Q: The target is the bacterial putative N-acetyltransferase YafP: MNALPTIRRIRPDDLPAVIDLFRDTVRRVNARDYSHEQVTTWAPDEVDPARWATILDPSRFAVVAESDGLLAGFADLEPDGHVDRFFVHADRQRSGVGRALMTALLAEAARLALPRVFSEVSITARPFFESQGFAVLAEQQVLVRGVTFTNYRMELLLKSST
The starting nanobody, numbered sequentially, is: EVQLLESGGGEVQPGGSLRLSCAASGFTIDKFTMSWYRQAPGKQREWVSTIVRDGITFYAESVKGRFTISRDNAKNTLYLQMSSLRAEDTAVYYCAKYDRRRLGGFGYSYSWGQGTLVTVKP

Here is the predicted structure of the unmutated complex.
């Protein structure tokens, strides 16, 4: 059993490891549900640094999970309750890293008094999001650089704490 | 109707300076991540610099220390100040607005300008 993950705010120095984790997870885990063409379109060998710089925007609540001194996952929450990114290292699947990340995002959503949290969830990640209480609102087809992907709009309604 | 209109390109000697401008319309520039990209003849488009909403800036290693991205929110304009220019900086320079299309981690799209040519003479 691995040590429990430590959740902390992302730092600029994390960005290379975050990008590598994203690429590795898409290619090793999401490949279960997406074609080779879809996987290489989603996670190309040369990622666009400008897209990944957005995770460092201070308006976002962006966190990394560390386990055994290594990056085990990352996620971010936008101020309106949107979960933009949510990834767990391919070798840390089913080890509590996803739950730890979600707990941190939901704690921030509660701090901001948000009415809900929502995301566009991959086929692969849908069972995890359902286990966290998210409901599917719609299946959708998205077109990215000429390749069509299926994902799901999902949400978790949050209660007022009064 | 997002529009991005680049200007300020031209010919320059090695070691020279230019300032590129990107006049934005249809959105408020400080509400979005804005970038410069460039494309040399026969090459893929490459990232140059980014400014995020709160003004934090990032640079490609090839331009760090020589180029400065900035914006003027009152004029709704993005800038790229280029100095110590080299022959390898010859390219068409594009302004890009990062569009928040919420595609589930598949990446965002960009709105692009038409570009402005920078030529550094040998």
């Amino acid at each position: 059993m691995n040590a429990l993950p430590t959740i902390r705010r992302i730092r600029p120095d994390d960005l290379p490891a975050v990008i590598d984790l994203f690429r590795d997870t898409v290619r090793r885990v999401n490949a279960r549900d997406y074609s080779h063409e879809q996987v290489t379109t989603w996670a190309p060998d040369e990622v666009d640094p400008a897209r990944w710089a957005t995770i460092l925007d201070p308006s976002r609540f962006a966190v990394v999970a560390e386990s055994d001194g290594l990056l085990a996952g990352f996620a971010d929450l936008e101020p309106d309750g949107h979960v933009d990114r949510f990834f767990v290292h391919a070798d840390r699947q089913r080890s509590g890293v996803g739950r730890a990340l979600m707990t941190a995002l939901l704690a921030e959503a509660a701090r901001l008094a948000l009415p809900r949290v929502f995301s566009e969830v991959s086929i692969t990640a849908r069972p995890f999001f359902e286990s966290q209480g998210f409901a599917v609102l719609a299946e959708q087809q998205v077109l990215v650089r000429g390749v069509t992907f299926t994902n799901y709009r999902m949400e978790l309604l949050l209660k007022s704490s009064t | 109707e997002v529009q991005l209109l680049e200007s300020g390109g031209g010919e320059v000697q090695p070691g020279g300076s230019l300032r590129l401008s990107c006049a934005a319309s249809g959105f408020t520039i400080d509400k979005f991540t804005m970038s410069w990209y460039r494309q040399a003849p026969g090459k893929q488009r490459e990232w140059v610099s980014t400014i995020v909403r709160d003004g934090i800036t990032f640079y490609a290693e090839s331009v760090k220390g020589r180029f400065t991205i900035s914006r003027d929110n009152a004029k709704n304009t993005l800038y790229l100040q280029m100095s110590s220019l080299r022959a390898e900086d010859t390219a068409v320079y594009y302004c890009a607005k990062y569009d928040r299309r919420r595609l589930g981690g598949f990446g965002y799209s960009y709105s692009w300008g038409q570009g402005t040519l920078v030529t550094v003479k040998p």

A: Every structure and every effect on binding described here is computed rather than measured.

Q: What does p.Thr50Ser do in the binder's CDR2?

A: Predicted affinity falls, so the swap is dropped. Thr50 only grazes target Ala50 and Ala53, and the serine variant cannot be placed reliably. The missing methyl group may matter, but the cause is uncertain.

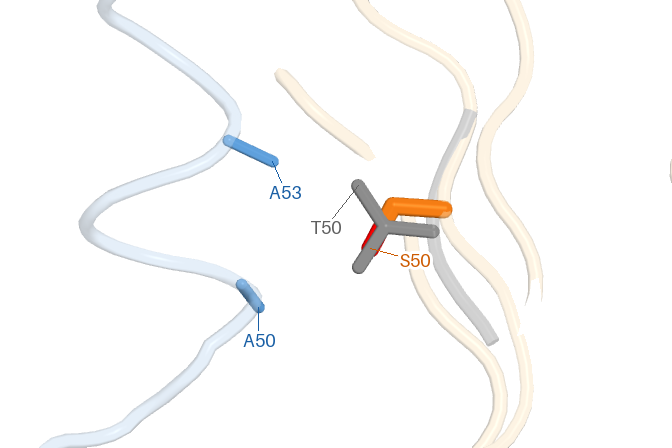
The p.Thr50Ser swap, old side chain gray and new orange, with target Ala50 and Ala53 in blue. The close-ups each come from a single predicted structure, whose polar contacts are dashed; the discussion ignores those that don't recur across predictions.

Q: And p.Leu103Gly, in CDR3?

A: This variant is predicted to bind more tightly and becomes the parent sequence. Leucine rests against target Val142, whereas glycine just brushes Val142 and Val144. Binder Arg100 gains packing and a salt bridge with target Asp84, though it also nears the target's like-charged Arg51. A more flexible loop may settle better.

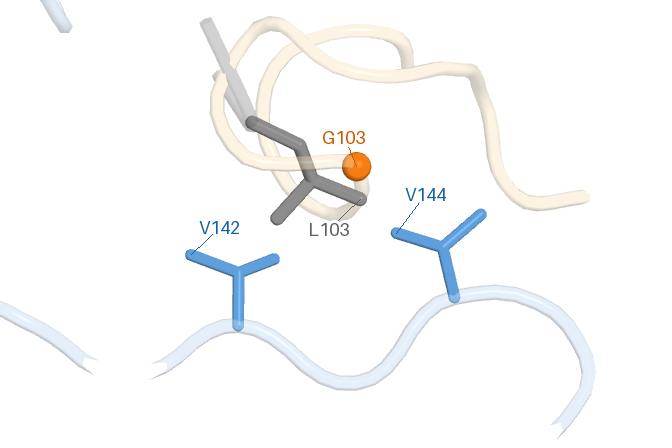
The p.Leu103Gly swap beside target Val142 and Val144.

Q: What about pairing p.Arg53Ser in CDR2 with p.Tyr110Pro in CDR3?

A: The predicted loss is large, and neither is kept. Arg53 had a salt bridge to target Glu78 and a backbone hydrogen bond to target Asp57, while Tyr110 hydrogen-bonded to target Asp48. The variant has no dependable pose, and neither swap can be blamed separately.

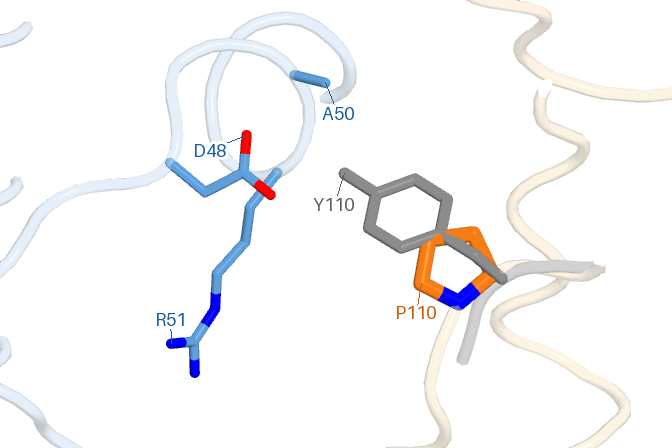
The p.Tyr110Pro swap overlaid on the earlier pose, with target Asp48, Ala50 and Arg51.

Q: How does p.Asp54Gly fare in CDR2?

A: Predicted affinity rises, and the swap is carried forward. Aspartate packed against target Pro58 and hydrogen-bonded to the backbone of target Ser59, but sat near the target's negative Asp57. Glycine only skims Asp57 and Pro58. Relief from repulsion plausibly outweighs the lost contacts, which include those of binder Arg101 with target Glu78, Asp80 and His82.

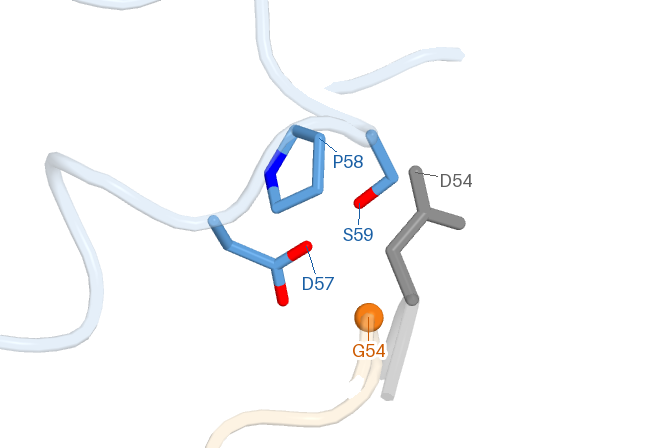
The p.Asp54Gly swap with target Asp57, Pro58 and Ser59.

Q: What comes of p.Arg102Val with p.Gly103Ser, both in CDR3?

A: Predicted binding is about unchanged, so the parent sequence stays. Arg102 has no stable partner. The new valine grazes target Val142 and Leu143, and serine adds a faint touch on target Val144, apparently too little to matter.

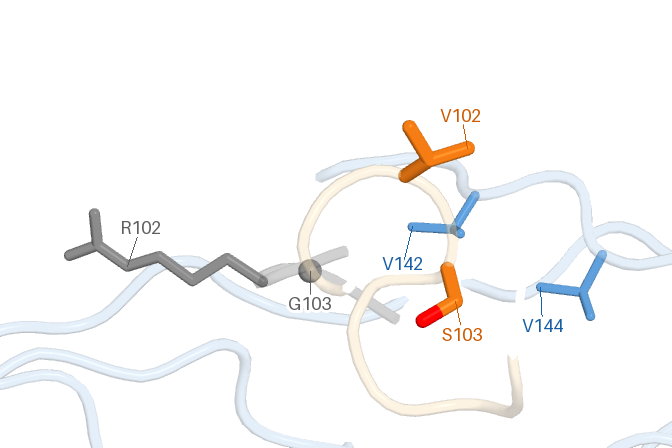
The p.Arg102Val and p.Gly103Ser swaps near target Val142 and Val144, with the old binder overlaid on the new pose.

Q: And a step combining p.Thr33Tyr in CDR1 with p.Arg53Ile in CDR2?

A: It gives a better predicted binder, and both swaps join the parent sequence. Thr33 leaned only on target Thr54; tyrosine also reaches target Asp57 and Arg60, packing and hydrogen-bonding with both. Position 53 makes only light contact before and after. Elsewhere, binder Trp47 gains packing with target Ala50 and binder Tyr98 a hydrogen bond to target Arg51, while a hydrogen bond to target Trp42 and packing with target Thr150 disappear. The tyrosine's reach could help, but neither swap is tested alone.

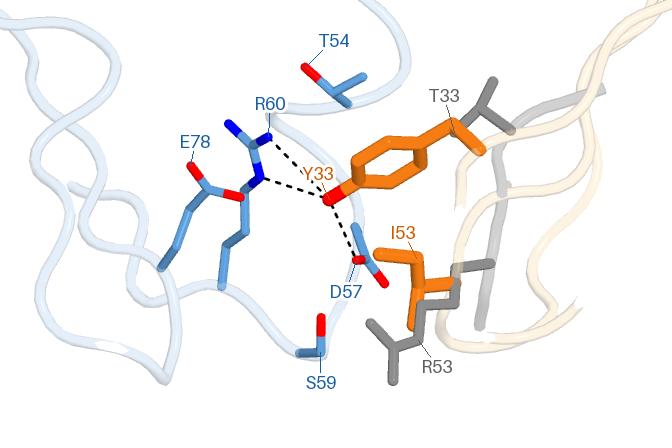
The p.Thr33Tyr and p.Arg53Ile swaps with target Thr54, Asp57, Ser59 and Arg60.

Q: What happens with p.Gly105Phe in CDR3?

A: The calculation disfavors it, so glycine stays. Glycine hardly meets target Trp42, while phenylalanine lies against Trp42 and Ser122. These added contacts do not explain the loss; perhaps the loop needs glycine's backbone freedom.

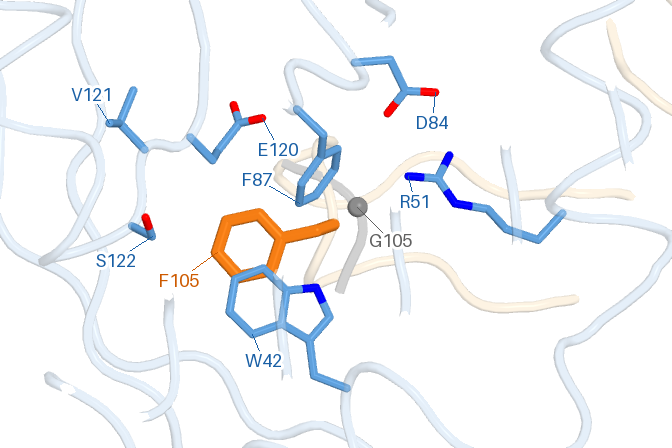
The p.Gly105Phe swap amid target residues including Trp42 and Ser122.

Q: How about p.Phe58Ile in CDR2?

A: Predicted affinity falls sharply, and the swap is discarded. Phenylalanine covers target Ala53 and Leu56, but isoleucine reaches only Ala53, suggesting that the ring is needed to span this hydrophobic patch. Binder Arg100 also loses packing with target Glu78, while binder Phe106 gains it with target Thr150.

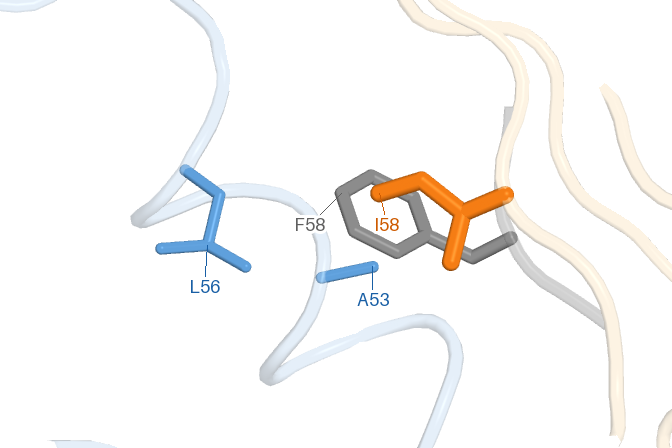
The p.Phe58Ile swap with target Ala53 and Leu56.

Q: What does p.Gly104Arg do in CDR3?

A: It is predicted to bind far more weakly and is not kept. Glycine lightly touches target Glu120, whereas arginine packs against target Val142 and makes a backbone hydrogen bond to target Asn151. However, binder Arg100 loses its salt bridge to target Asp80 and its packing with His82, and approaches the target's positive Arg60. Binder Tyr33 stops packing against Arg60 too. The bulky newcomer seems to displace useful contacts.

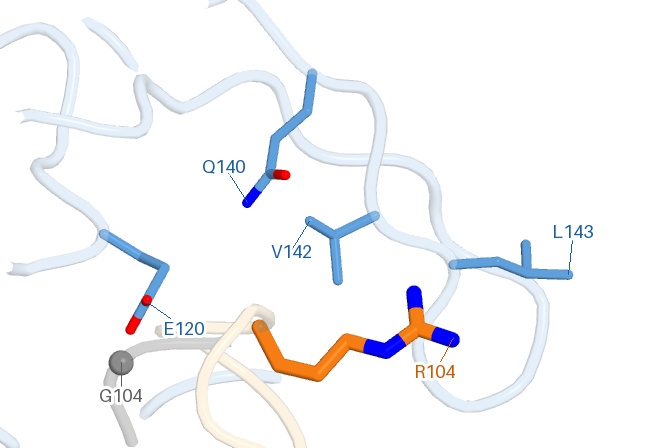
The p.Gly104Arg swap near target Glu120 and Val142, with the old binder overlaid on the new pose.

Q: And p.Phe58Leu in CDR2?

A: That brings a large predicted loss, so phenylalanine remains. Like isoleucine, leucine holds target Ala53 but misses Leu56. Being hydrophobic is apparently not enough here.

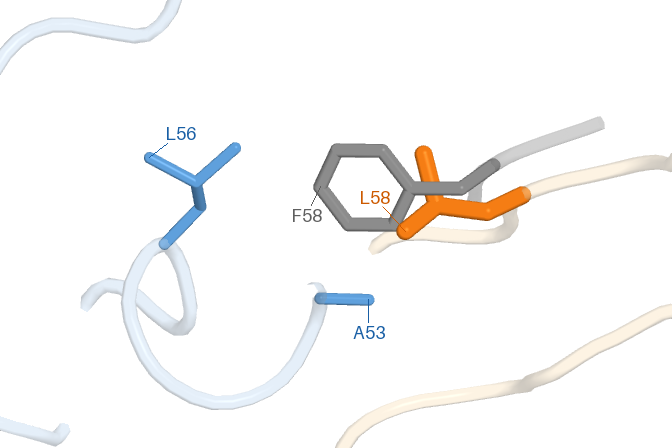
The p.Phe58Leu swap with target Ala53 and Leu56.

Q: How does p.Val52Leu fare in the same loop?

A: It makes a poorer predicted binder and is set aside. Both side chains sit against target Ala53 and Asp57, but with leucine, binder Gly54 loses the backbone hydrogen bond to Asp57 that it makes in the parent sequence. The extra length may nudge the loop away.

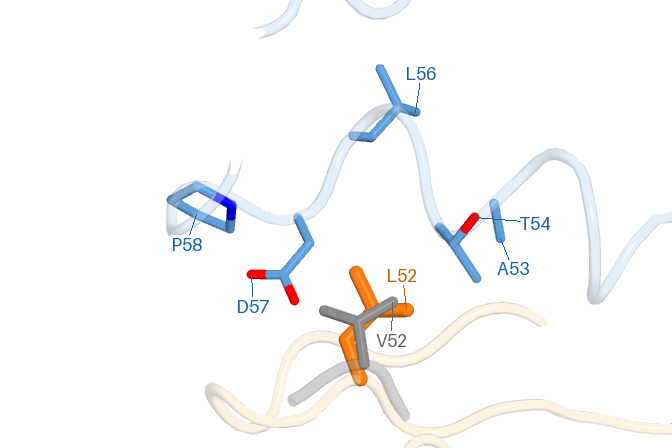
The p.Val52Leu swap with target residues including Ala53 and Asp57.

Q: What about p.Val52Trp?

A: The calculation strongly disfavors it, and valine stays. Tryptophan adds target Leu56 and Pro58 to valine's contacts, and binder Tyr37 and Tyr108 gain packing elsewhere. Yet the Gly54 hydrogen bond goes again, along with the packing of binder Ile56 against target Pro58 and binder Tyr33 against target Arg60. The large ring probably crowds its neighbors.

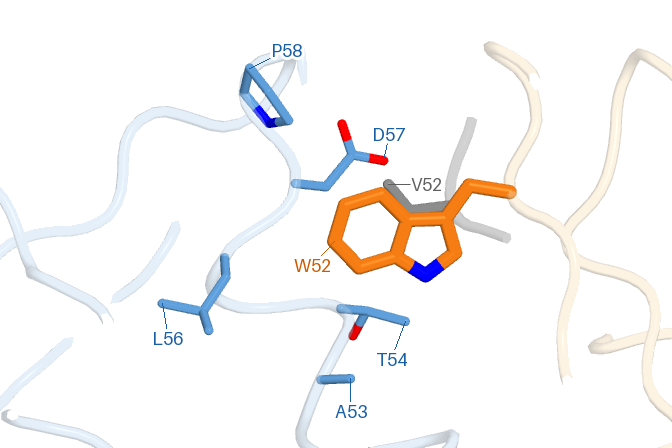
The p.Val52Trp swap with target Ala53, Leu56, Asp57 and Pro58.

Q: What follows from p.Arg100Thr in CDR3?

A: Predicted affinity holds roughly level, leaving the parent sequence in place. Arginine forms salt bridges with target Glu78 and Asp80 and a hydrogen bond with His82; threonine only hydrogen-bonds to Glu78. Binder Arg101 picks up a salt bridge to Glu78, which may compensate. Binder Tyr98 also shifts its hydrogen bond from target Arg51 to the backbone of target Ala50.

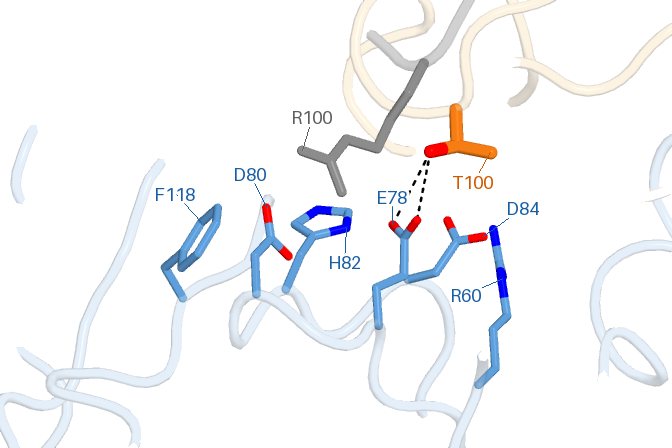
The p.Arg100Thr swap with target Glu78, Asp80 and His82.

Q: And p.Phe58Val in CDR2?

A: It is a much poorer predicted binder and is dropped. Where the ring spans target Ala53 and Leu56, the short valine scarcely reaches Ala53, presumably leaving the patch uncovered.

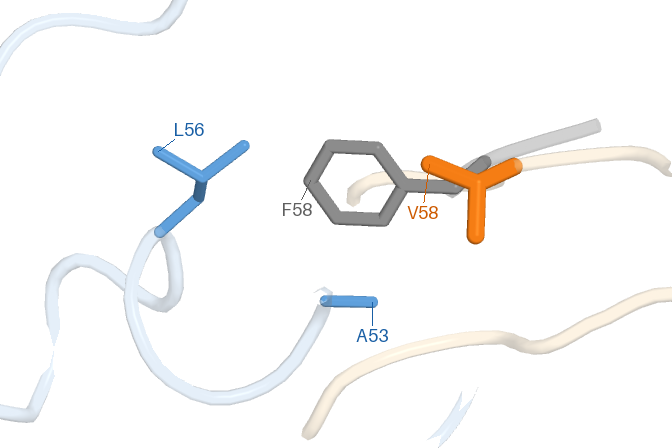
The p.Phe58Val swap with target Ala53 and Leu56.

Q: What does p.Arg102Leu do in CDR3?

A: This step is a predicted loss, so arginine stays. Neither residue touches the target consistently, and the contacts offer no explanation.

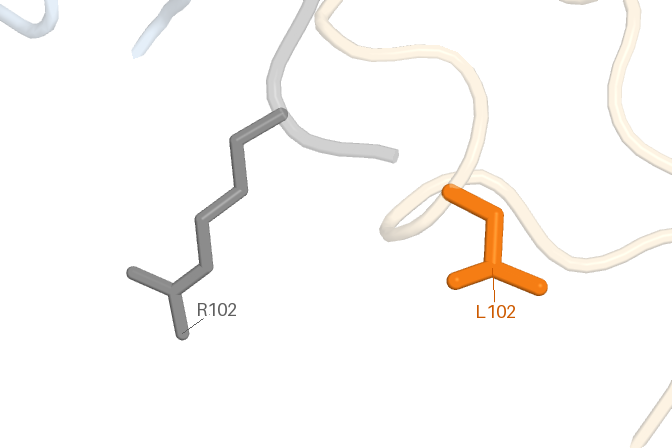
The p.Arg102Leu swap, with the old binder overlaid on the new pose and no target residue near enough to draw.

Q: Which design comes out best overall?

A: The one carrying p.Thr33Tyr, p.Arg53Ile, p.Asp54Gly and p.Leu103Gly. It is predicted to bind far more tightly than the start, with a confidently modelled interface. Its sequence is: EVQLLESGGGEVQPGGSLRLSCAASGFTIDKFYMSWYRQAPGKQREWVSTIVIGGITFYAESVKGRFTISRDNAKNTLYLQMSSLRAEDTAVYYCAKYDRRRGGGFGYSYSWGQGTLVTVKP

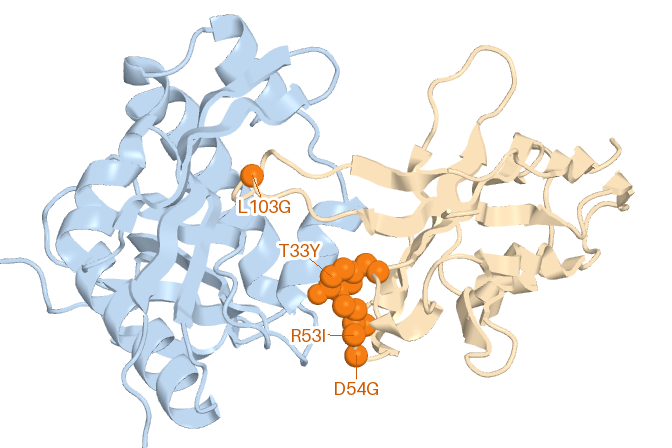
The final complex, target pale blue and binder pale orange, with side chains that differ from the start as orange spheres.

Q: So what does this target want from a binder?

A: The predictions favor aromatic side chains along the target's stretch from Asp48 to Arg60. Binder Phe58 is the clearest case, since all three aliphatic replacements lose target Leu56. Binder Tyr33 hydrogen-bonds to target Asp57 and Arg60, Tyr98 to target Arg51, and Tyr37 and Tyr110 to target Asp48. Binder Trp47 and Tyr108 add packing, and Phe106 sits among target Trp42, Val144, Phe149 and Asn151. Apart from Phe58, these roles rest on modelled contacts rather than single swaps.

Near target Ala53 and Asp57, the calculation prefers a compact CDR2, with Thr50, Val52 and Gly54. The target's acidic Glu78 and Asp80 suit a positive partner such as binder Arg100, although threonine is tolerated there. In CDR3, glycine is favored over the bulky residues tried at 103 to 105.

The things to avoid in the binder are an acidic residue at 54, extra bulk at 52, loss of the ring at 58 and leucine at 102. A larger side chain can add contacts of its own and still lower predicted affinity.